# Minibinder variants against putative phosphoenolpyruvate synthase regulatory protein

The target is putative phosphoenolpyruvate synthase regulatory protein.

Target sequence: MGHGLCSRQGGHGSARAAGGTAGGTMKKRPVFIVSDRTGITAETLGHSLLTQFPGIRFDTTILPFVDSEEKIFAAVLQIDKAAEEHGVRPLVFTTFANPAFNARLYAANGVFFDLFDTFLDRLEKELGQASAHSAGMSHGIRDHDSYTARIAAVNFSVHCDDGLHPEAYDRAELILMGVSRSGKTPTSLYLAMHFGLFCANYPLTEENLAAGAMPKVLLPHRERIFGLTIDPIRLQVIRQERRSRGGYADLKQCRFEVRQAEAVFHDGKVPYVDTSTASIEEIATTIIDRKRLRRGYR

Starting binder sequence: MSVKEAVKEASKLIKELEKKYRKVKKNGTDEDWDKLYKVAKKTWKKVYKLIQKVNKLTDDLNVKLEFELNFGVRLLYLLIAIAWGM

Co-folded model of the target and the binder:
């Protein structure tokens, strides 16, 4: 089943000139993310869809924890105000556990995208069961502490990014290792945001690669390490697209770095995954499964 | 510092980073991407401090959550997009 909601809006045409005047200022399209929970899922999927339209500027507002009639009414007013001010209907991305809140929200003057509803009806019919969404189940999403924990996990990942602050590795639940451009940093941030994991990442330096051996600073944390590898031709393409200097994008150098990185993983008996054609979601899921990490999607 | 001042500062920081991201995404060199990511990390640290200040300035849970989500989450997705684009 495809996870991307690759719904194309009619005609990716040229952006309209502002107001029909000779200005050349491009107007922003208002966007609302409306959720009875944190809104993280709706924001993630909505953002992914909107990046398919790079010629359009979006002004996004997130309305989380819309879990009462009073808050739904306030959201409708905000959407209607934005529609009036911009002269165009805002795009509205929603995920609601209670379908009745969706129905009330649809009274607003917006263009609505319920990112889960399309699949849930089909899944309910196939599985012979009502989903938690359609069963009226309320998932507790008012836990400010859970969201605060995710913010702390991301801050840890930024703090320990690119091999910085190894003295904090005792607090790391996961340490990603691999060559430059193998996907370490975005994967660590994704794991922190979506799974609340304290995840560091460590770059394999020229000295590490030449030795072909596990860096000594990482040895006490071996059980928390996961390697990322990549096809050296794919690595070369990525590095060339960035107009790298020196031998950084040389195919011989890319092949050497990948070969030596895998030698480090073998020496350290570290599990690893090839990131060449995998999405960030697939990479993260593989790591969670292989390391048996207990934190779930929230 | 007030909550309104924190909102104004966070909005400015994120909009400036978004503008830089669009320029680098269009025609960025490897050096341009590295510089952008360093700026993005600094922006995250500044917004994180603003989140902490807002949490101390008010006990209103809705104000705290709206700030964290509208600026924290928005910036996190931008940070991931920048990191993935490198």
């Amino acid at each position: 089943m495809g996870h991307g909601l690759c719904s194309r809006q009619g005609g990716h045409g040229s952006a309209r000139a502002a107001g029909g005047t000779a200005g050349g200022t491009m107007k922003k399209r208002p966007v609302f993310i409306v959720s009875d929970r944190t809104g993280i899922t709706a924001e993630t999927l909505g953002h992914s869809l909107l990046t398919q339209f790079p010629g359009i500027r979006f002004d996004t507002t997130i309305l989380p924890f819309v879990d009462s009639e009073e808050k739904i009414f306030a959201a409708v007013l905000q959407i209607d105000k934005a529609a009036e001010e911009h002269g165009v209907r805002p795009l509205v991305f929603t995920t609601f556990a209670n379908p009745a809140f969706n129905a009330r929200l649809y009274a607003a003057n917006g263009v609505f995208f319920d990112l889960f509803d399309t699949f849930l009806d089909r899944l309910e019919k196939e599985l012979g069961q009502a989903s938690a969404h359609s069963a009226g189940m309320s998932h507790g999403i008012r836990d400010h502490d859970s969201y605060t924990a995710r913010i702390a996990a991301v801050n840890f990942s930024v703090h320990c990014d690119d091999g910085l602050h190894p003295e904090a590795y005792d607090r790391a639940e996961l340490i990603l290792m691999g060559v430059s451009r193998s996907g370490k940093t975005p994967t660590s941030l994704y794991l922190a945001m979506h799974f609340g994991l304290f995840c560091a990442n460590y770059p394999l330096t020229e000295e590490n690669l030449a030795a072909g051996a596990m860096p000594k600073v990482l040895l006490p944390h071996r059980e928390r390490i996961f390697g990322l590898t990549i096809d050296p031709i794919r690595l070369q393409v990525i590095r060339q697209e960035r107009r790298s200097r020196g031998g950084y994008a040389d195919l011989k150098q890319c092949r050497f770095e990948v070969r030596q990185a895998e030698a480090v993983f073998h020496d350290g008996k570290v599990p690893y995954v090839d990131t060449s054609t995998a999405s960030i979601e697939e990479i993260a899921t593989t790591i969670i499964d292989r390391k048996r990490l207990r934190r779930g999607y929230r | 510092m007030s909550v309104k001042e924190a909102v104004k500062e966070a909005s400015k920081l994120i909009k400036e980073l978004e503008k830089k991201y669009r320029k680098v995404k269009k025609n960025g060199t490897d050096e341009d991407w590295d510089k952008l990511y360093k700026v993005a990390k600094k922006t995250w640290k500044k917004v994180y401090k603003l989140i902490q200040k807002v949490n101390k300035l008010t006990d209103d849970l809705n104000v705290k959550l709206e700030f964290e989500l509208n600026f924290g989450v928005r910036l996190l997705y931008l940070l991931i997009a920048i990191a993935w684009g490198m």

All structures and outcomes here are computed predictions, and no binding was measured.

## W33E + Y48S

What happens when two aromatic residues on binder helix 2 become polar?

Result: W33E + Y48S is predicted to weaken binding. Glu33 keeps tryptophan's contact with target Arg242 and adds salt bridges to it and Arg181. Ser48 hydrogen-bonds to target Asn155 but loses tyrosine's packing against Ile151. The new polar contacts apparently cannot repay the lost aromatic surface, and the starting sequence remains the working design.

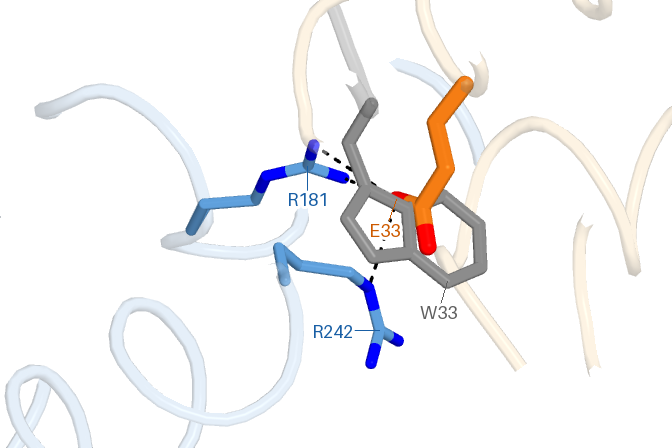
W33E beside target Arg181 and Arg242, with the old side chain gray, the new one orange and target residues blue. These views use one predicted model apiece and draw its polar contacts as dashes; a bond that most other predictions lack is treated as absent in the text.

## D30W + W44T

What if helix 2 gains a tryptophan at one position and gives one up at another?

Result: D30W + W44T ranks lower and is dropped. In the working design, Asp30 forms a salt bridge with target Arg181, while Trp44 covers target Ile151, Val154 and Val158 and hydrogen-bonds to Asn155. The variant cannot be placed reliably, so its contacts are unknown and either mutation could be responsible.

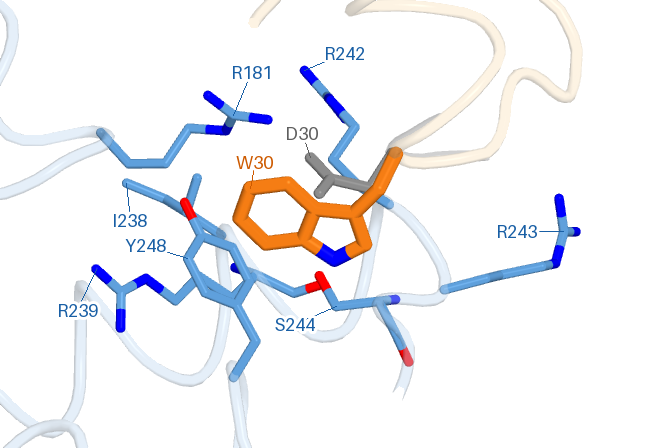
D30W superimposed on the earlier pose, near target Arg181, Arg242 and Arg243.

## E68N

How does a shorter, neutral side chain fare at position 68 of helix 3?

Result: E68N is predicted to be tolerated, with no clear change in rank. The binder shifts, exchanging a hydrogen bond to target His144 for contact with Tyr147. That bond seems replaceable, but without a gain the mutation is not kept.

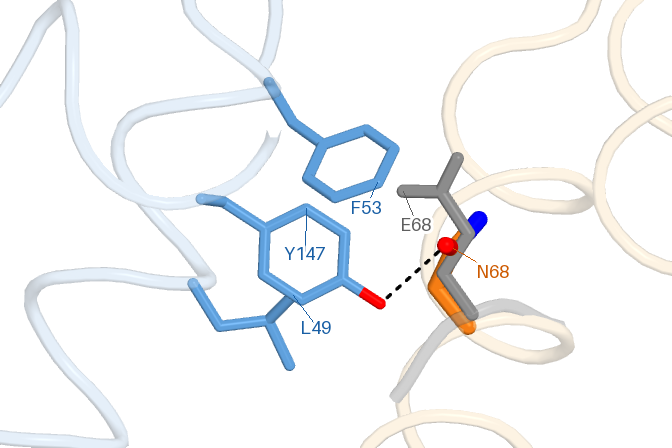
E68N near target Leu49, Phe53 and Tyr147, with the old binder overlaid on the new pose.

## L69V + I80D

What follows when helix 3 takes a valine at 69 and an aspartate at 80?

Result: L69V + I80D is expected to reduce affinity and is set aside. Leu69 originally rests against target Pro64 and Tyr147, and Ile80 against target Leu189 and Met193. Burying a charge on that nonpolar patch is a plausible cost, although the variant has no dependable pose and the smaller valine may contribute.

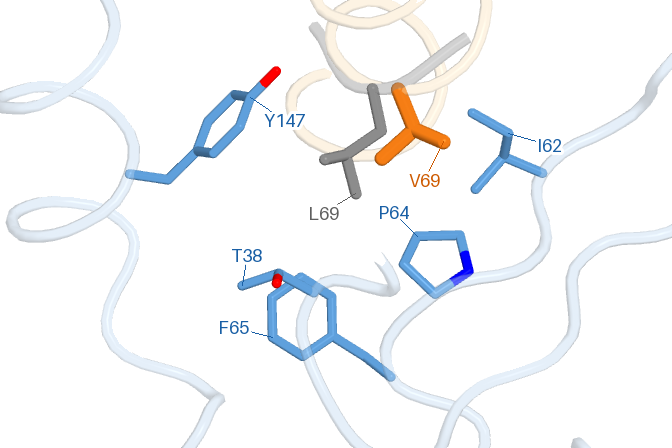
L69V superimposed on the earlier pose, near target Pro64 and Tyr147.

## A83M + W84N

Does it matter how bulk is distributed near the end of helix 3?

Result: A83M + W84N is predicted to be damaging and is not kept. Met83 retains alanine's contacts and also reaches target Leu189. Asn84, however, only grazes the target, where Trp84 lay against target Pro186 and Ile280. Losing the ring is the likelier cause, though the shifted binder also gives up helix 2 contacts with target Arg242.

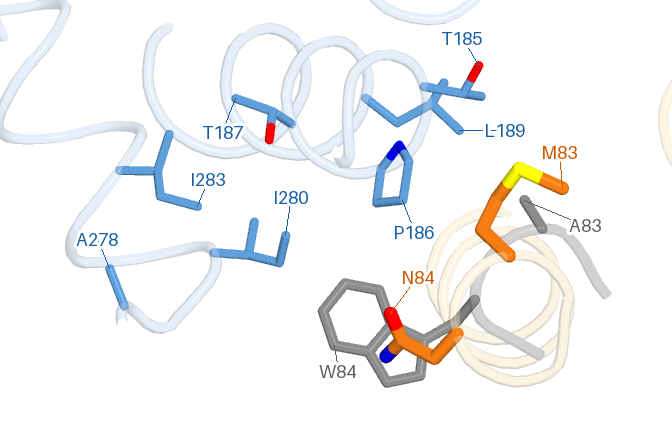
A83M + W84N beside target Thr185, Pro186, Leu189 and Ile280.

## K64S

What does shortening Lys64 on helix 3 do?

Result: K64S ranks about level, leaving the working design unchanged. Serine settles against target His144, which lysine only brushed. Elsewhere, binder Glu68 gains a hydrogen bond to target Thr148 and binder Tyr77 leaves target Met193, changes that may offset each other.

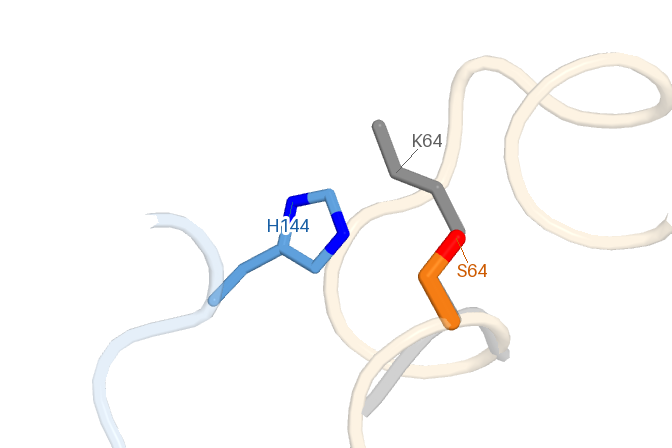
K64S near target His144, with the old binder overlaid on the new pose.

## N27D + E68K

How does the binder respond to a new acid on helix 1 and a charge reversal on helix 3?

Result: N27D + E68K leaves predicted affinity about the same and is not adopted. Position 27 keeps its backbone hydrogen bond with target Arg243. Lys68 bonds to target His144, as glutamate did, and also to Thr148, suggesting that neither charge is specifically required.

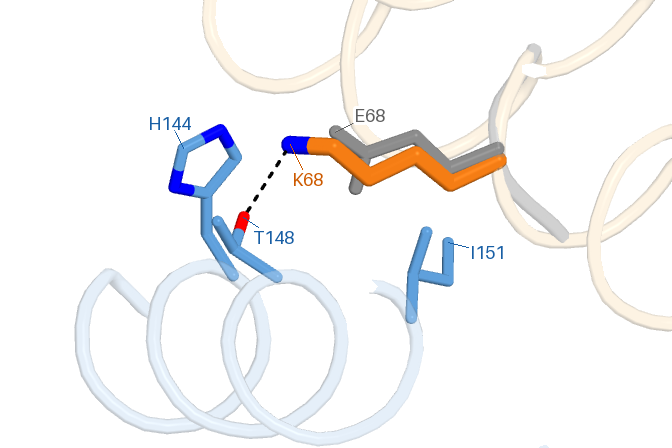
E68K near target His144, Thr148 and Ile151, with the old binder overlaid on the new pose.

## Y77T + M86S

What if Tyr77 on helix 3 and the terminal Met86 both become small and polar?

Result: Y77T + M86S is predicted to be tolerated, but offers no gain and is not kept. Thr77 loses tyrosine's contacts with target Glu43, Thr44 and Met193. Ser86 makes a backbone hydrogen bond with target Arg181, which methionine only skimmed. Either Tyr77 contributes little or the new contacts compensate.

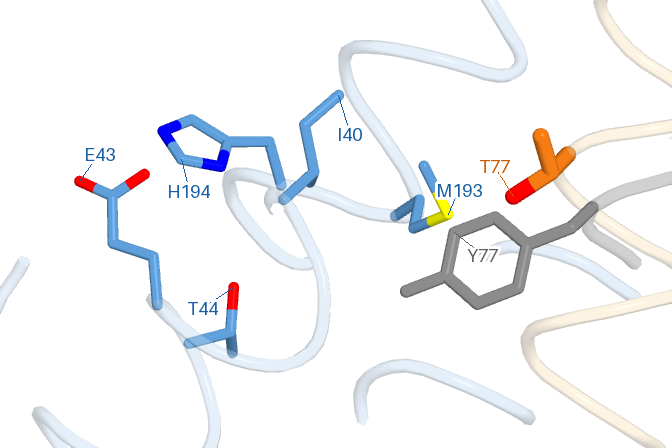
Y77T beside target Glu43, Thr44 and Met193.

## Y37W

What is the effect of a larger aromatic ring at position 37 of helix 2?

Result: Y37W is expected to enhance affinity greatly, and this variant becomes the working design. Like tyrosine, tryptophan hydrogen-bonds to target Asp161 and lies against it and Thr185. Farther away, binder Leu61 moves from target His144 to Ile141, and binder Glu68 bonds to target Thr148. These contacts alone do not explain so large a gain. The broader ring may fill the site better while still donating a hydrogen bond.

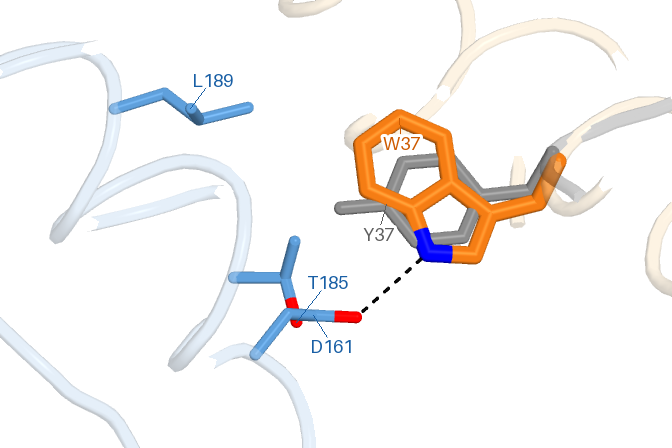
Y37W near target Asp161, Thr185 and Leu189, with the old binder overlaid on the new pose.

## K25R + W44K

What happens with arginine at 25 on helix 1 and lysine at 44 on helix 2?

Result: K25R + W44K is predicted to weaken binding severely and is discarded. No reliable pose emerges. Because Lys25 had no lasting target contact, suspicion falls on losing Trp44. A flexible, charged lysine is probably a poor cover for target Ile151, Val154 and Val158, and the earlier variant with threonine here also ranked lower.

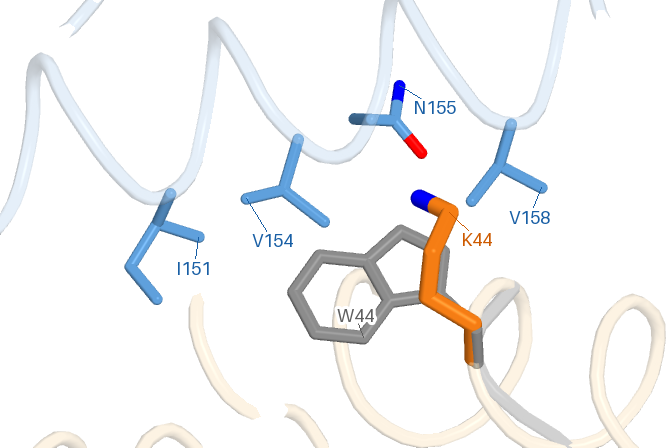
W44K superimposed on the earlier pose, near target Ile151, Val154, Asn155 and Val158.

## Y48T + R74L

How does a smaller residue at 48 on helix 2 combine with a nonpolar one at 74 on helix 3?

Result: Y48T + R74L ranks lower, so the working design stands. Tyr48 covered target Ile151 and Asn155, whereas threonine scarcely reaches the latter. Leu74 finds target Leu45 and Phe119, replacing an arginine with only marginal contacts. The new packing seems insufficient to offset the missing ring and the shifted pose.

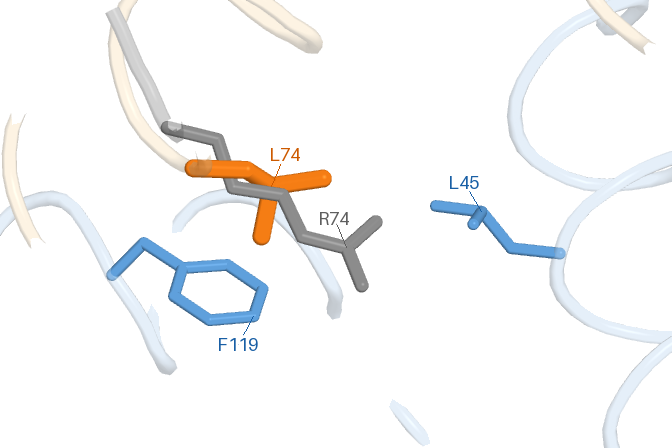
R74L near target Leu45 and Phe119, with the old binder overlaid on the new pose.

## K41Y + L65H

What do rings do at position 41 of helix 2 and position 65 of helix 3?

Result: K41Y + L65H is expected to reduce affinity and is dropped. Tyr41 still meets target Val158 but loses lysine's salt bridge to Asp161, and binder Trp37 stops packing against that aspartate. His65 keeps leucine's contact with target Tyr147 and adds Phe65. The disruption around target Asp161 is the likelier cause, though neither mutation is tested alone.

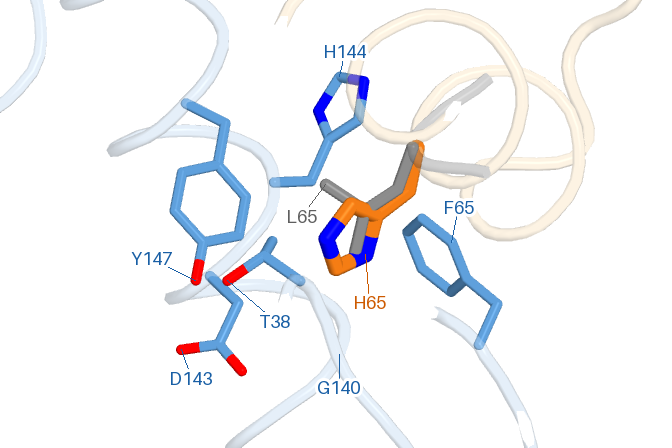
L65H near target Phe65, His144 and Tyr147, with the old binder overlaid on the new pose.

## W37Y + M86D

What if position 37 returns to tyrosine while the binder's last residue becomes acidic?

Result: W37Y + M86D is predicted to be damaging, so Trp37 and Met86 stay. Tyr37 keeps the same target partners, Asp161 and Thr185. Asp86 loses a backbone hydrogen bond with target Arg181 and touches Met1 instead. The decline fits the preference for tryptophan seen with Y37W, although the terminal mutation may also matter.

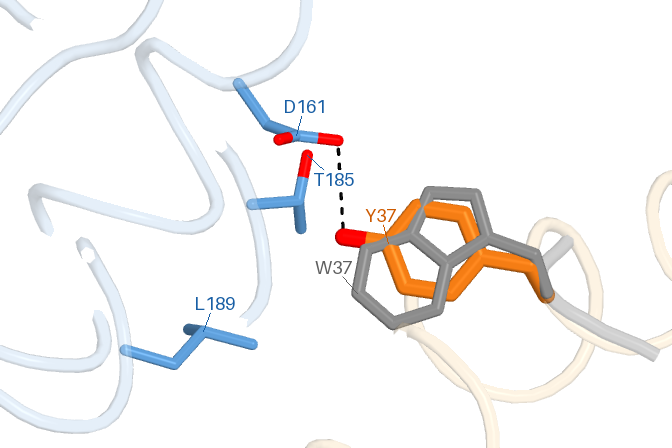
W37Y beside target Asp161, Thr185 and Leu189.

## L76F + G85K

How do larger side chains fare at positions 76 and 85 of helix 3?

Result: L76F + G85K is predicted to strengthen binding greatly, and both mutations join Y37W in the working design. Phe76 keeps leucine's contacts with target Val154 and Met193 and extends to Leu189, plausibly filling this nonpolar patch more completely. Lys85 retains glycine's backbone hydrogen bond with target Arg242 and adds one with Arg181.

As the pose shifts, binder Asp34 gains a salt bridge to target Arg242, while binder Asp30 loses its bridge to target Arg181. Binder Tyr48 also reaches target Ala152. The gain cannot be assigned to either mutation alone.

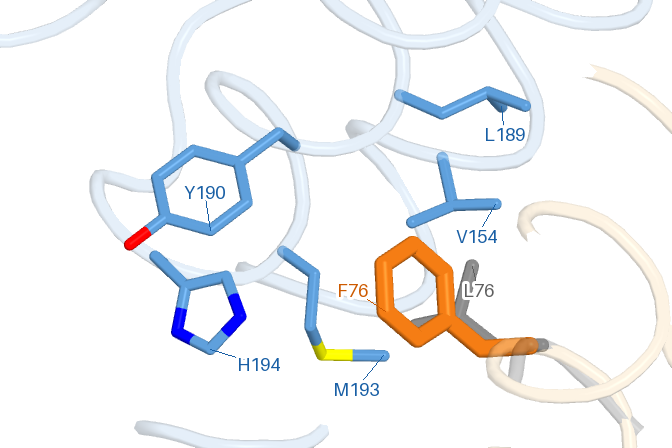
L76F near target Val154, Leu189 and Met193, with the old binder overlaid on the new pose.

## Y48A

What happens when Tyr48 on helix 2 is cut back to alanine?

Result: Y48A is expected to reduce affinity and is not kept. Tyrosine spans target Ile151, Ala152 and Asn155, a surface alanine hardly reaches. Neighboring binder Trp44 also loses its packing against target Asn155. This single mutation supports what the serine and threonine variants suggested, that position 48 benefits from a large side chain.

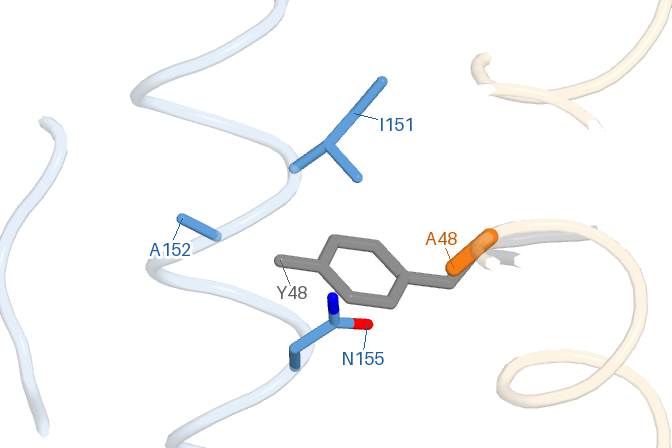
Y48A beside target Ile151, Ala152 and Asn155.

## N55E

What does glutamate do at position 55 of helix 2?

Result: N55E ranks about the same and is not carried forward. Glu55 hydrogen-bonds to target His144, which asparagine only grazed. Meanwhile, binder Glu68 loses its bond to that histidine and binder Lys85 loses its bond with target Arg181, so the changes may cancel.

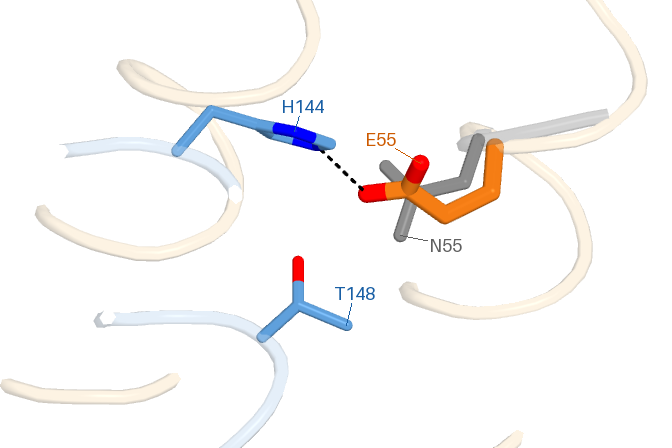
N55E near target His144 and Thr148, with the old binder overlaid on the new pose.

## E68P

How does helix 3 respond to proline at position 68?

Result: E68P is predicted to weaken binding and is rejected. Glutamate's hydrogen bonds to target His144 and Thr148 vanish, leaving only a faint contact with Ile151. Since asparagine and lysine were tolerated here in earlier variants, proline's tendency to distort a helix may matter more than the lost bonds.

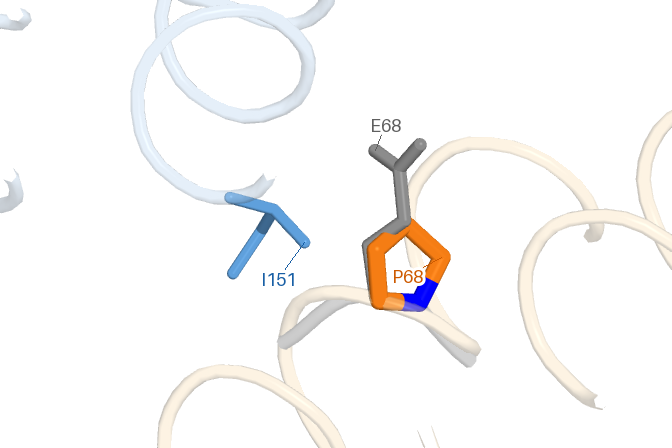
E68P near target Ile151, with the old binder overlaid on the new pose.

## Y37W + L76F + G85K and what this target wants

The best design overall carries Y37W + L76F + G85K. It ranks far higher than the start, and its interface is predicted with confidence.

Final binder sequence: MSVKEAVKEASKLIKELEKKYRKVKKNGTDEDWDKLWKVAKKTWKKVYKLIQKVNKLTDDLNVKLEFELNFGVRLFYLLIAIAWKM

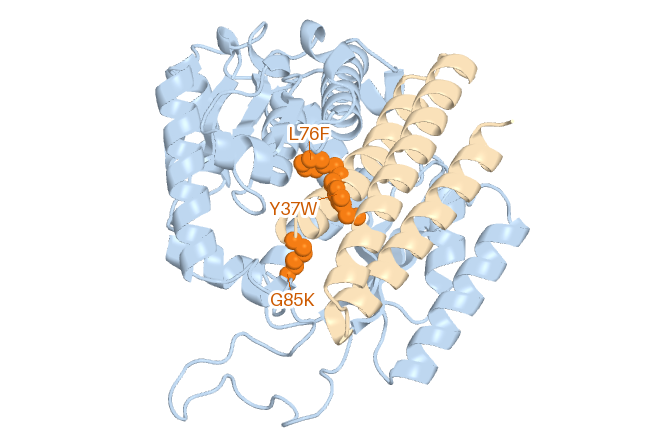
The final complex, with the target pale blue, the binder pale orange and the side chains of Y37W + L76F + G85K as orange spheres.

On binder helix 2, the predictions favor a row of large aromatic residues. Trp37 sits against target Asp161 and Thr185, while Trp44 and Tyr48 cover the target helix from Ile151 to Val158. Single mutations support positions 37 and 48, and paired mutations point to Trp44 and to a positive residue at 41 facing target Asp161.

On helix 3, they favor nonpolar bulk: Phe76 against target Val154, Leu189 and Met193, and Ile80 and Trp84 around target Pro186. Lys85 accompanies these, making backbone hydrogen bonds with target Arg181 and Arg242. The evidence for all of these comes from paired mutations. Binder positions 27, 55, 64, 68 and 77 appear more forgiving.

The predictions argue against small or charged replacements for the aromatic row, an acid at 80 and proline at 68. Added salt bridges or hydrogen bonds do not by themselves raise the ranking, particularly when aromatic packing is given up to make them.